Student: How does a small protein grip a surface that mixes exposed strands, aromatic rings and charges of both signs?

Tutor: It has to pair with backbone, cover greasy patches and accommodate the charges all at once. That is the problem posed by this DUF4145 domain-containing protein from Pseudomonadota. All structures and outcomes here are computed predictions, with no assay behind them.

Student: The target sequence is: MAFDRDLWSGTYDRTHFPHFPCPKCTKGRARHDGKAVQIAEPTYSAKDRDHPDWEPGWDVERFSLQLTCDNTSCGEVVVVSGDTSLVEYYDHEEDRWVYFSHLRPRAMFPAPLIIDIPTQAPRDVRDNIRLASSHYWLDTSASANRLRASVEFLLDFLEIPRETINATSGNTRRLDLNARIAHYEQLNAEHAPSLTALRMIGNLGSHGEDVQQEAILDAFEIYEYTLDALCGQRKDRIEALRQKLISTKGKYT

The starting minibinder, 67 residues long, is: MSRDRYPVIVRLRNDAGETIYVWFPFDRSVPVEEAEAEAERYVLETFGAAEEEEGGELTDFSVVVRR

The predicted pose of the binder on its target:
């Protein structure tokens, strides 16, 4: 399923929980069936409301729900769990603020893919994107690190070496990701900036630094475009359609 | 919130399971008992009628005053 940024906003109305791409099939959407969301408040949270400084933001809620793929031949089940956060609404008629607790997923298993992955993409590329999509909910640094790993495997697929041999000394030297992207750029400059952007976010992740949720989503969107261009069938399909029109002179039978 | 006001916060859970907070600012000259009564009245009028249509009950209803 193609990237849809609004789907990944991070907090959701429990009565309008989104339909996510099925993590198993390419045709279905994982949907909540409308049954009650399981929400529980820990005892310490209820007790804390007696505190003289208490605010609504102190309340702690844990939720769980299930999504089911709407493709009847698939029927995959996704388990979702997390907490809640407050969403503010202004009541114009009463001239006051009202706050609602919205669902904030912290885990989905199996995790829906954030981006569409071409079927021709190597298994290692796909597996690391799947892990990046899984980490998105809990640990954006880990998500970024998995995207970086996926780029390394993409460069393997593009036959960019992991090592070079010094022509003078004969010694081998391992190439870091920056050097591998520079090698790729010599072959195809168009997508090197995209891979460089993914390296930047991946560097933060590999150093254990916080990665903003918006930044990881930008990285996913860039990567979807890059994968479609380098591994996708769009180019091949268009070439086939052109050849068909040319060879038949536009006369289909 | 200004120094001349204090909040009354109503917390409730509707029949759909949503937790809702409503903030009512009151002038400090308003006695707490009156502020609580006004906030409670609003919530019962606003959410009580909807409860009848949906067939559910409000849960976890409470009023918190910060003076």
């Amino acid at each position: 399923m193609a990237f849809d940024r609004d789907l990944w906003s991070g907090t959701y109305d429990r009565t309008h929980f989104p339909h996510f791409p099925c993590p198993k099939c390419t045709k279905g959407r994982a949907r909540h069936d409308g049954k009650a969301v399981q929400i529980a408040e820990p005892t310490y949270s209820a007790k804390d409301r007696d505190h003289p400084d208490w605010e609504p933001g102190w309340d702690v809620e844990r939720f769980s729900l299930q999504l089911t793929c709407d493709n009847t031949s698939c029927g995959e089940v996704v388990v979702v769990s997390g907490d809640t956060s407050l969403v503010e609404y202004y009541d114009h008629e009463e001239d006051r603020w009202v706050y609602f607790s919205h669902l904030r997923p912290r885990a989905m298993f199996p995790a829906p893919l954030i981006i569409d992955i071409p079927t021709q993409a190597p298994r290692d590329v796909r597996d690391n994107i799947r892990l990046a999509s899984s980490h998105y909910w809990l640990d954006t640094s880990a998500s970024a690190n998995r995207l970086r790993a996926s780029v390394e495997f993409l460069l393997d697929f593009l036959e960019i070496p992991r090592e070079t041999i010094n022509a003078t000394s004969g010694n081998t030297r391992r190439l870091d990701l920056n050097a591998r992207i520079a090698h790729y750029e010599q072959l195809n400059a168009e997508h090197a900036p995209s891979l460089t952007a993914l390296r930047m976010i991946g560097n933060l992740g590999s150093h254990g630094e916080d990665v903003q949720q918006e930044a990881i989503l930008d990285a996913f969107e860039i990567y979807e475009y890059t994968l479609d261009a380098l591994c996708g069938q769009r180019k091949d399909r268009i070439e086939a359609l052109r050849q068909k029109l040319i060879s038949t002179k536009g006369k289909y039978t | 919130m200004s120094r001349d006001r204090y909040p009354v916060i109503v917390r409730l859970r509707n029949d759909a399971g949503e937790t809702i907070y409503v903030w009512f600012p009151f002038d400090r000259s308003v006695p707490v008992e009156e502020a609580e009564a006004e906030a409670e009245r609003y919530v019962l009028e606003t959410f009580g009628a909807a409860e009848e249509e949906e067939g559910g009950e409000l849960t976890d209803f409470s009023v918190v005053v910060r003076r």

If we introduce R11→N and F24→D into the binder, should we expect improvement?

Tutor: No, expect a large decline. R11, on the first strand, forms salt bridges with target E41 and D59, while F24, on the second, rests against target R96. The variant has no reliable modelled placement. Losing either the charge or the ring could be responsible.

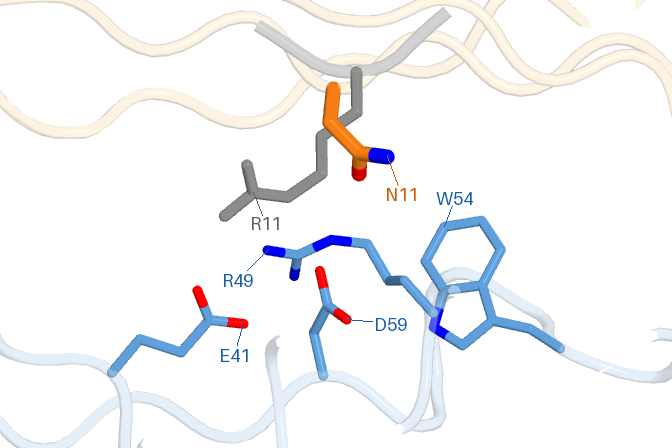
R11→N overlaid on the earlier pose, with the old side chain gray, the new one orange, and target E41, R49, W54 and D59 blue. Only one of the repeated predictions is pictured each time, with dashes for its possible hydrogen bonds; the text counts only contacts that most of the models share.

Student: Does G17→Y affect how the binder holds the target?

Tutor: It isn't predicted to. This second-strand glycine hydrogen-bonds through its backbone to target R14. Tyrosine lies against target A36 and I39 instead, and binder E18 loses touch with R14, so gains and losses may cancel. We keep glycine.

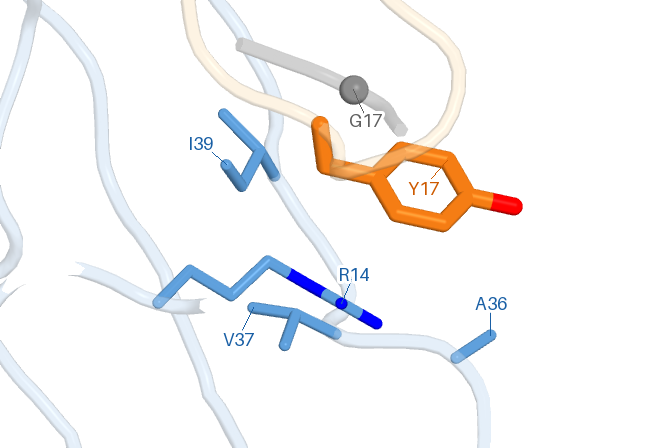
G17→Y beside target R14, A36, V37 and I39.

Student: Is the S62→E variant a weaker or stronger partner?

Tutor: Stronger, by prediction. Serine on the third strand makes no lasting contact. Glutamate reaches target R49 and forms a salt bridge, plausibly useful because that arginine sits near the binder's own positive R11. This becomes the current lead.

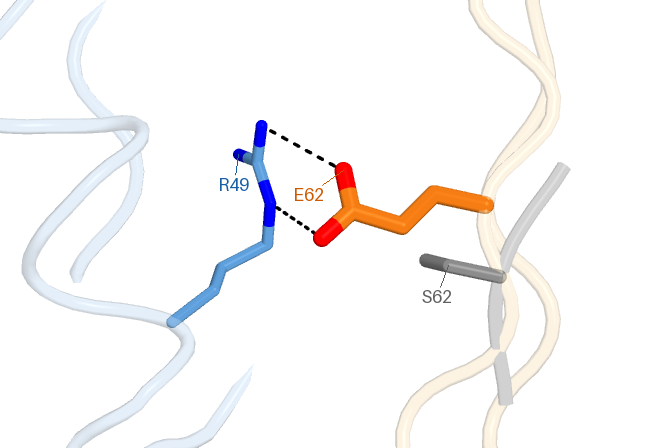
S62→E with target R49.

Student: Is F24→Y predicted to bind more strongly?

Tutor: No, it is predicted to bind more weakly. The ring still meets target R96 and adds a hydrogen bond, though binder E62 packs less against target R49. The contacts don't clearly explain the decline, and phenylalanine stays.

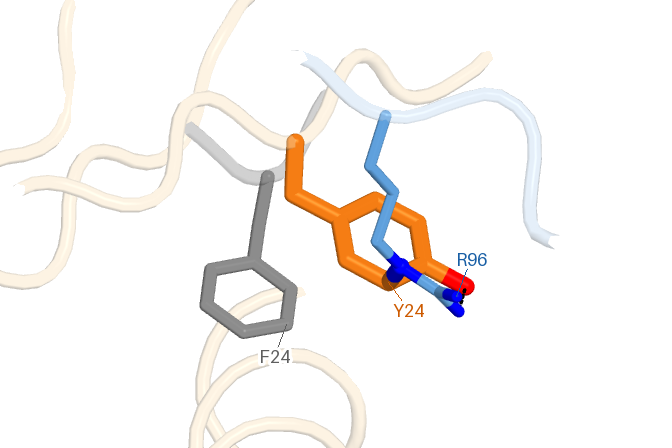
F24→Y with target R96.

Student: Does V22→I make a better or a worse binder?

Tutor: Neither; the prediction stays comparable. Valine on the second strand sits against target V98, whereas isoleucine only grazes R96, W97 and V98. The extra carbon seems to buy nothing, so valine remains.

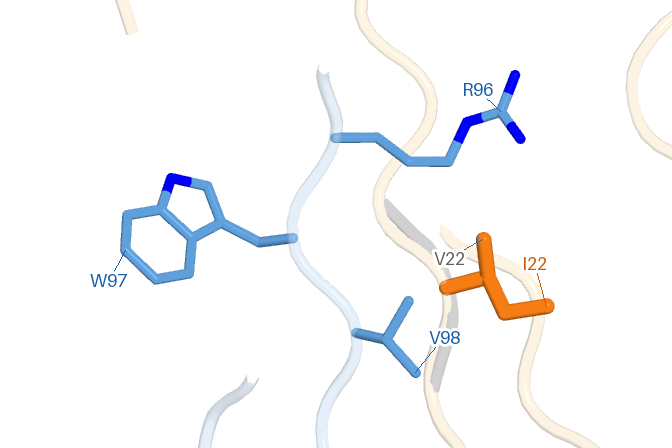
V22→I near target R96, W97 and V98.

Student: What is the expected outcome of I20→M with E62→L?

Tutor: Probably unchanged binding. Methionine extends position 20's second-strand contact from target F100 to V98 as well. Leucine still leans on target R49, without the salt bridge. Either one mutation offsets the other or nonpolar contact suffices at 62. Neither is kept.

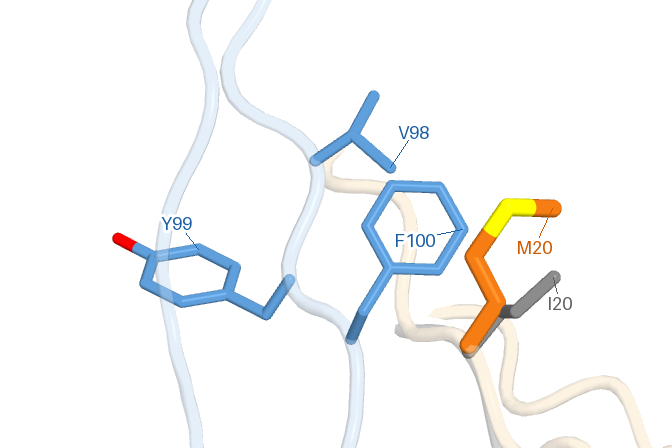
I20→M beside target V98, Y99 and F100.

Student: If we introduce W23→V and Y42→W, should we expect improvement?

Tutor: Yes, a large improvement is expected. On the second strand, valine keeps the backbone hydrogen bond to target W97 and the contact with Y99, trading P56 for packing against W97. On the helix, Y42 touches target E94 and hydrogen-bonds to R96, while tryptophan only brushes R96. Valine's preference for strands may steady the pairing, but this trial can't separate the mutations. Both enter the current lead.

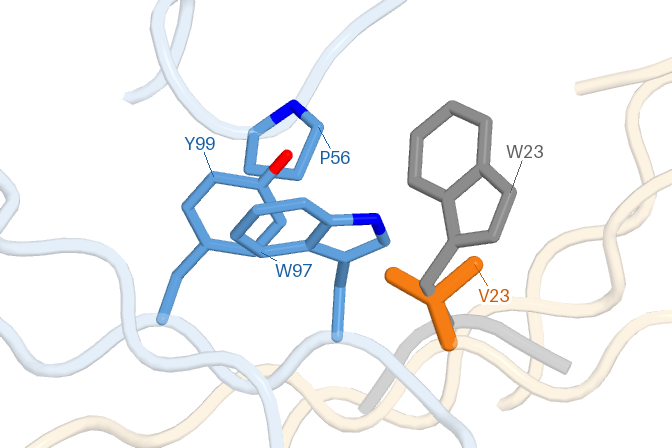
W23→V with target P56, W97 and Y99.

Student: Do E62→K and R66→D together affect binding?

Tutor: They seem to: predicted binding weakens. Lysine abandons target R49 for a salt bridge with D50. R66, in the binder's tail, lies along target D53 and W54 and hydrogen-bonds to the W54 backbone; aspartate merely skims P52. Either charge reversal could hurt, and both are dropped.

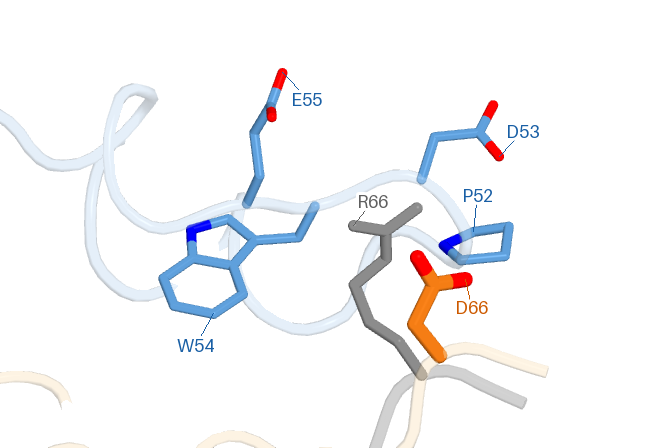
R66→D near target P52, D53, W54 and E55.

Student: Is the variant with E18→M, E62→W and R66→E a weaker or stronger partner?

Tutor: Weaker, the model suggests. Second-strand position 18 makes only glancing contacts either way. Tryptophan covers target R49 and W54 but gives up the salt bridge, and E66 loses the bond to the W54 backbone. An acid may be unwelcome near target D53 and E55, though that isn't isolated. The current lead stands.

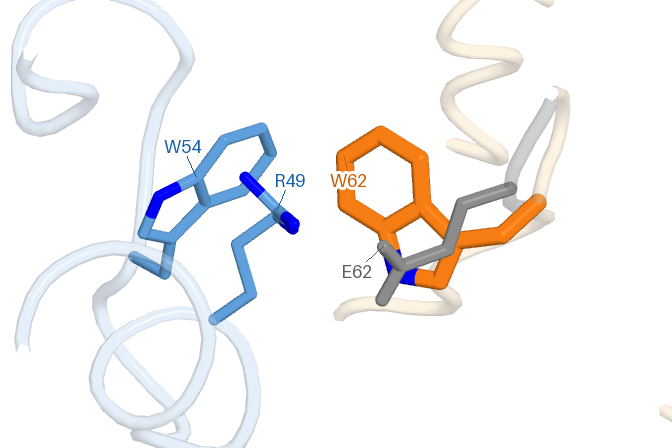
E62→W with target R49 and W54.

Student: Is the variant with L12→A, A16→M and R66→Q predicted to bind more strongly?

Tutor: Yes, it is. First-strand position 12 has no persistent target contact before or after. In the loop, A16 hardly reaches the target, whereas methionine nestles against T15 and bonds through its backbone to R14. Glutamine keeps the hydrogen bond to target W54, suggesting that a neutral donor can serve at 66. Credit can't be divided, and all three join the current lead.

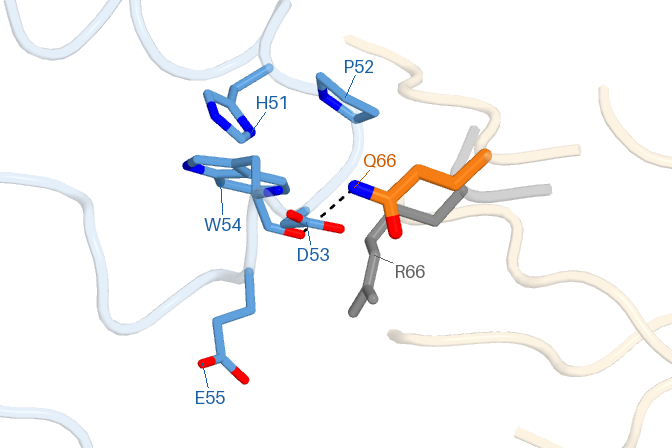
R66→Q beside target H51, P52, D53, W54 and E55.

Student: Do V22→A, F47→Y and Q66→D make a better or a worse binder?

Tutor: A much worse one, as predicted. Alanine largely gives up valine's contact with target R96 and V98. On the helix, tyrosine meets target V98 and F100 just as phenylalanine does. Aspartate again loses the bond to W54, having no side-chain donor. The losses at 22 and 66 are plausible causes, and nothing is kept.

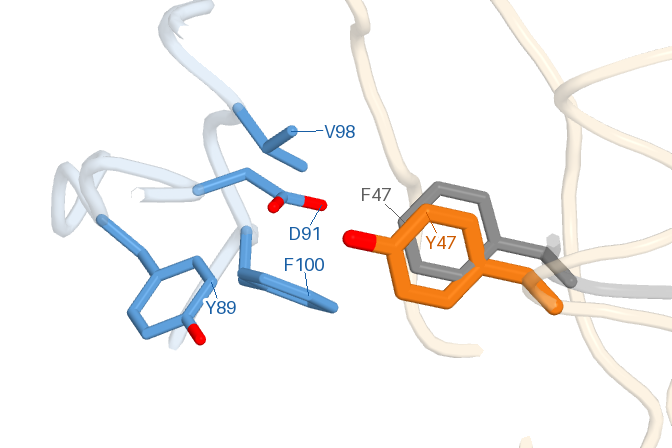
F47→Y among target Y89, D91, V98 and F100.

Student: What is the expected outcome of R13→A with P25→L?

Tutor: Probably greatly diminished binding. First-strand R13 touches target I39 and pairs with E61; alanine does neither. Second-strand P25 rests on target D95 and R96, while leucine meets Y99 in a shifted pose. Binder R11 also loses its salt bridge to target D59. Either original residue may help hold the alignment, so both stay.

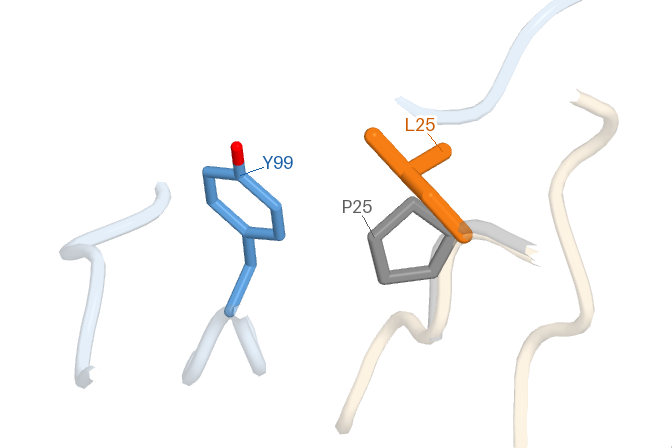
P25→L with target Y99, the old binder overlaid on the new pose.

Student: If we introduce R11→F and Y21→R, should we expect improvement?

Tutor: No, expect a steep decline. Phenylalanine can't replace R11's salt bridges. Second-strand Y21 nestles among target W54, P56, L86 and Y99, hydrogen-bonding to D59 and the Y99 backbone. Arginine pairs with D59 but loses that hydrophobic setting and approaches positive R49. The binder adopts another pose, and we discard the variant.

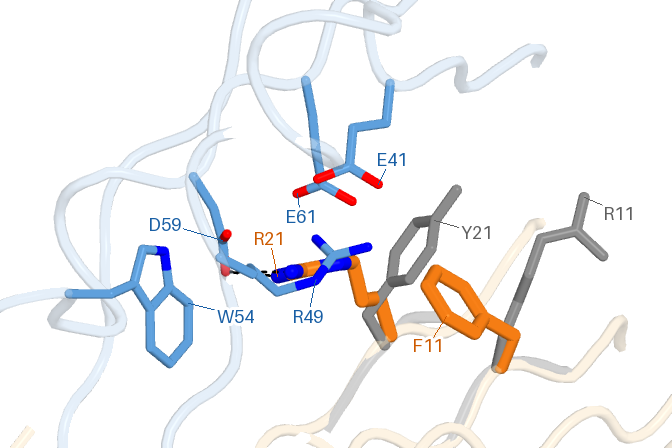
Y21→R and R11→F with target E41, R49, W54, D59 and E61, the old binder overlaid on the new pose.

Student: Do R11→H, I20→H and F24→S affect binding?

Tutor: They seem to: predicted binding weakens sharply, and no trustworthy pose emerges. Mostly neutral histidine is a poor substitute for R11's charge, and polar residues replace those covering target F100 and R96. Every variant lacking R11 fares badly, but each carries other mutations too. The current lead is unchanged.

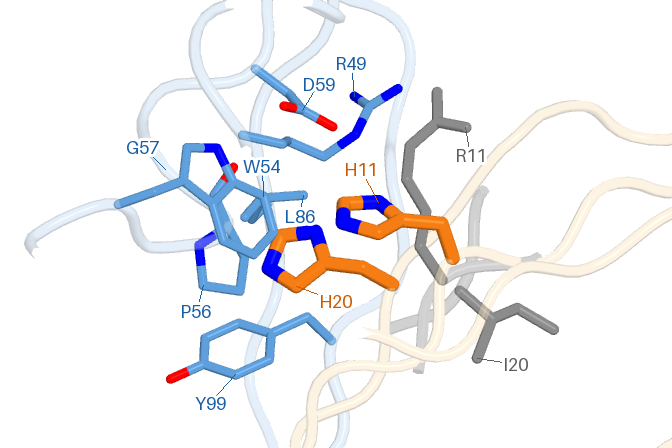
R11→H and I20→H overlaid on the earlier pose, near target R49, W54, P56, G57, D59, L86 and Y99.

Student: Is G17→E a weaker or stronger partner?

Tutor: Apparently neither, in the model. Like tyrosine, glutamate exchanges the backbone bond to target R14 for contact with I39. The position seems tolerant, and glycine stays.

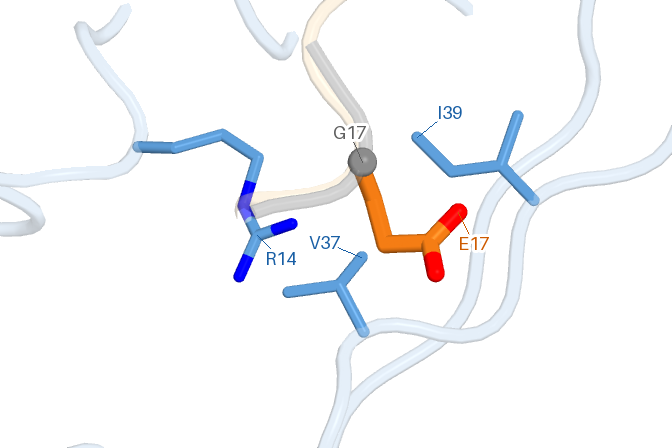
G17→E near target R14, V37 and I39.

Student: Is I20→E predicted to bind more strongly?

Tutor: No, more weakly. Glutamate reaches target V98 and F100, as methionine does, but placing a charge on that greasy patch probably costs it favorable hydration. Binder M16 and P25 lose packing too. We retain isoleucine.

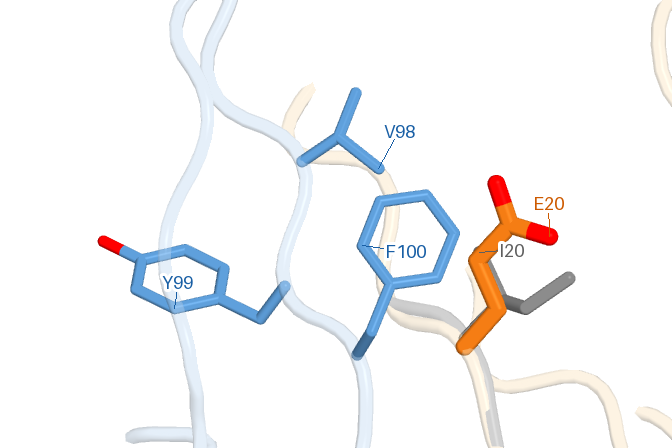
I20→E beside target V98, Y99 and F100.

Student: Do V23→Y and F24→Y make a better or a worse binder?

Tutor: A worse one, by prediction. Y23 keeps the backbone bond to target W97 but loses Y99, Y24 again hydrogen-bonds to R96, and binder P25 slips off target D95 and R96. F24→Y is unfavorable by itself, so position 23 needn't be to blame. Neither is kept.

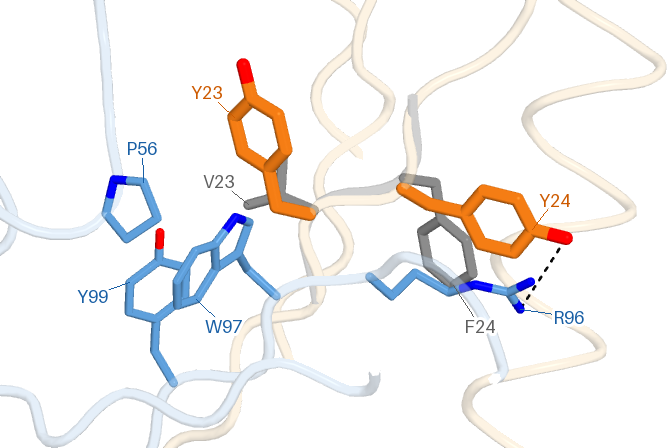
V23→Y and F24→Y with target P56, R96, W97 and Y99.

Student: Which design comes out best overall?

Tutor: The one carrying L12→A, A16→M, W23→V, Y42→W, S62→E and R66→Q. It is predicted to bind far better than the start, with a confidently modelled interface.

Its sequence is: MSRDRYPVIVRARNDMGETIYVVFPFDRSVPVEEAEAEAERWVLETFGAAEEEEGGELTDFEVVVQR

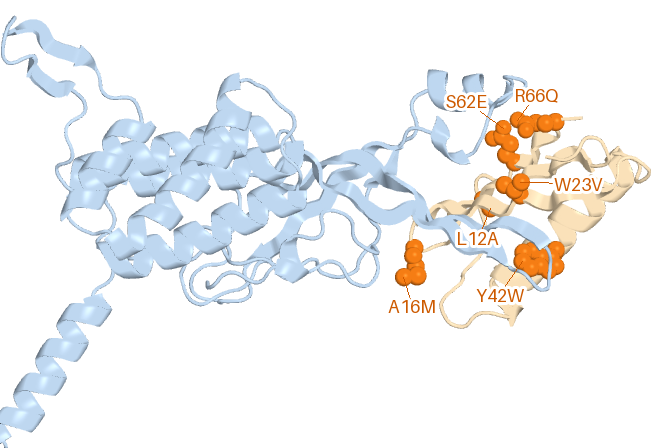
The final complex, with the target pale blue, the binder pale orange and the changed side chains as orange spheres.

Student: So what does this target want from a binder?

Tutor: The predictions favor a strand whose positions 19, 21 and 23 pair with the backbone of target S101, Y99 and W97. Along it, they favor nonpolar residues at 20 and 22 over target F100 and V98, tyrosine at 21 among the aromatics, and phenylalanine at 24 against R96. Valine at 23 and tryptophan at 42 are favored as a pair.

Around that strand, they favor arginines at 11 and 13 facing target E41, D59 and E61, glutamate at 62 facing R49, and a hydrogen-bond donor at 66 for the W54 backbone. The clearest things to avoid are an acid at 20 and tyrosine at 24. Acids at 66, or replacing R11, R13, Y21 or P25, also look risky, though that evidence comes only from combined mutations.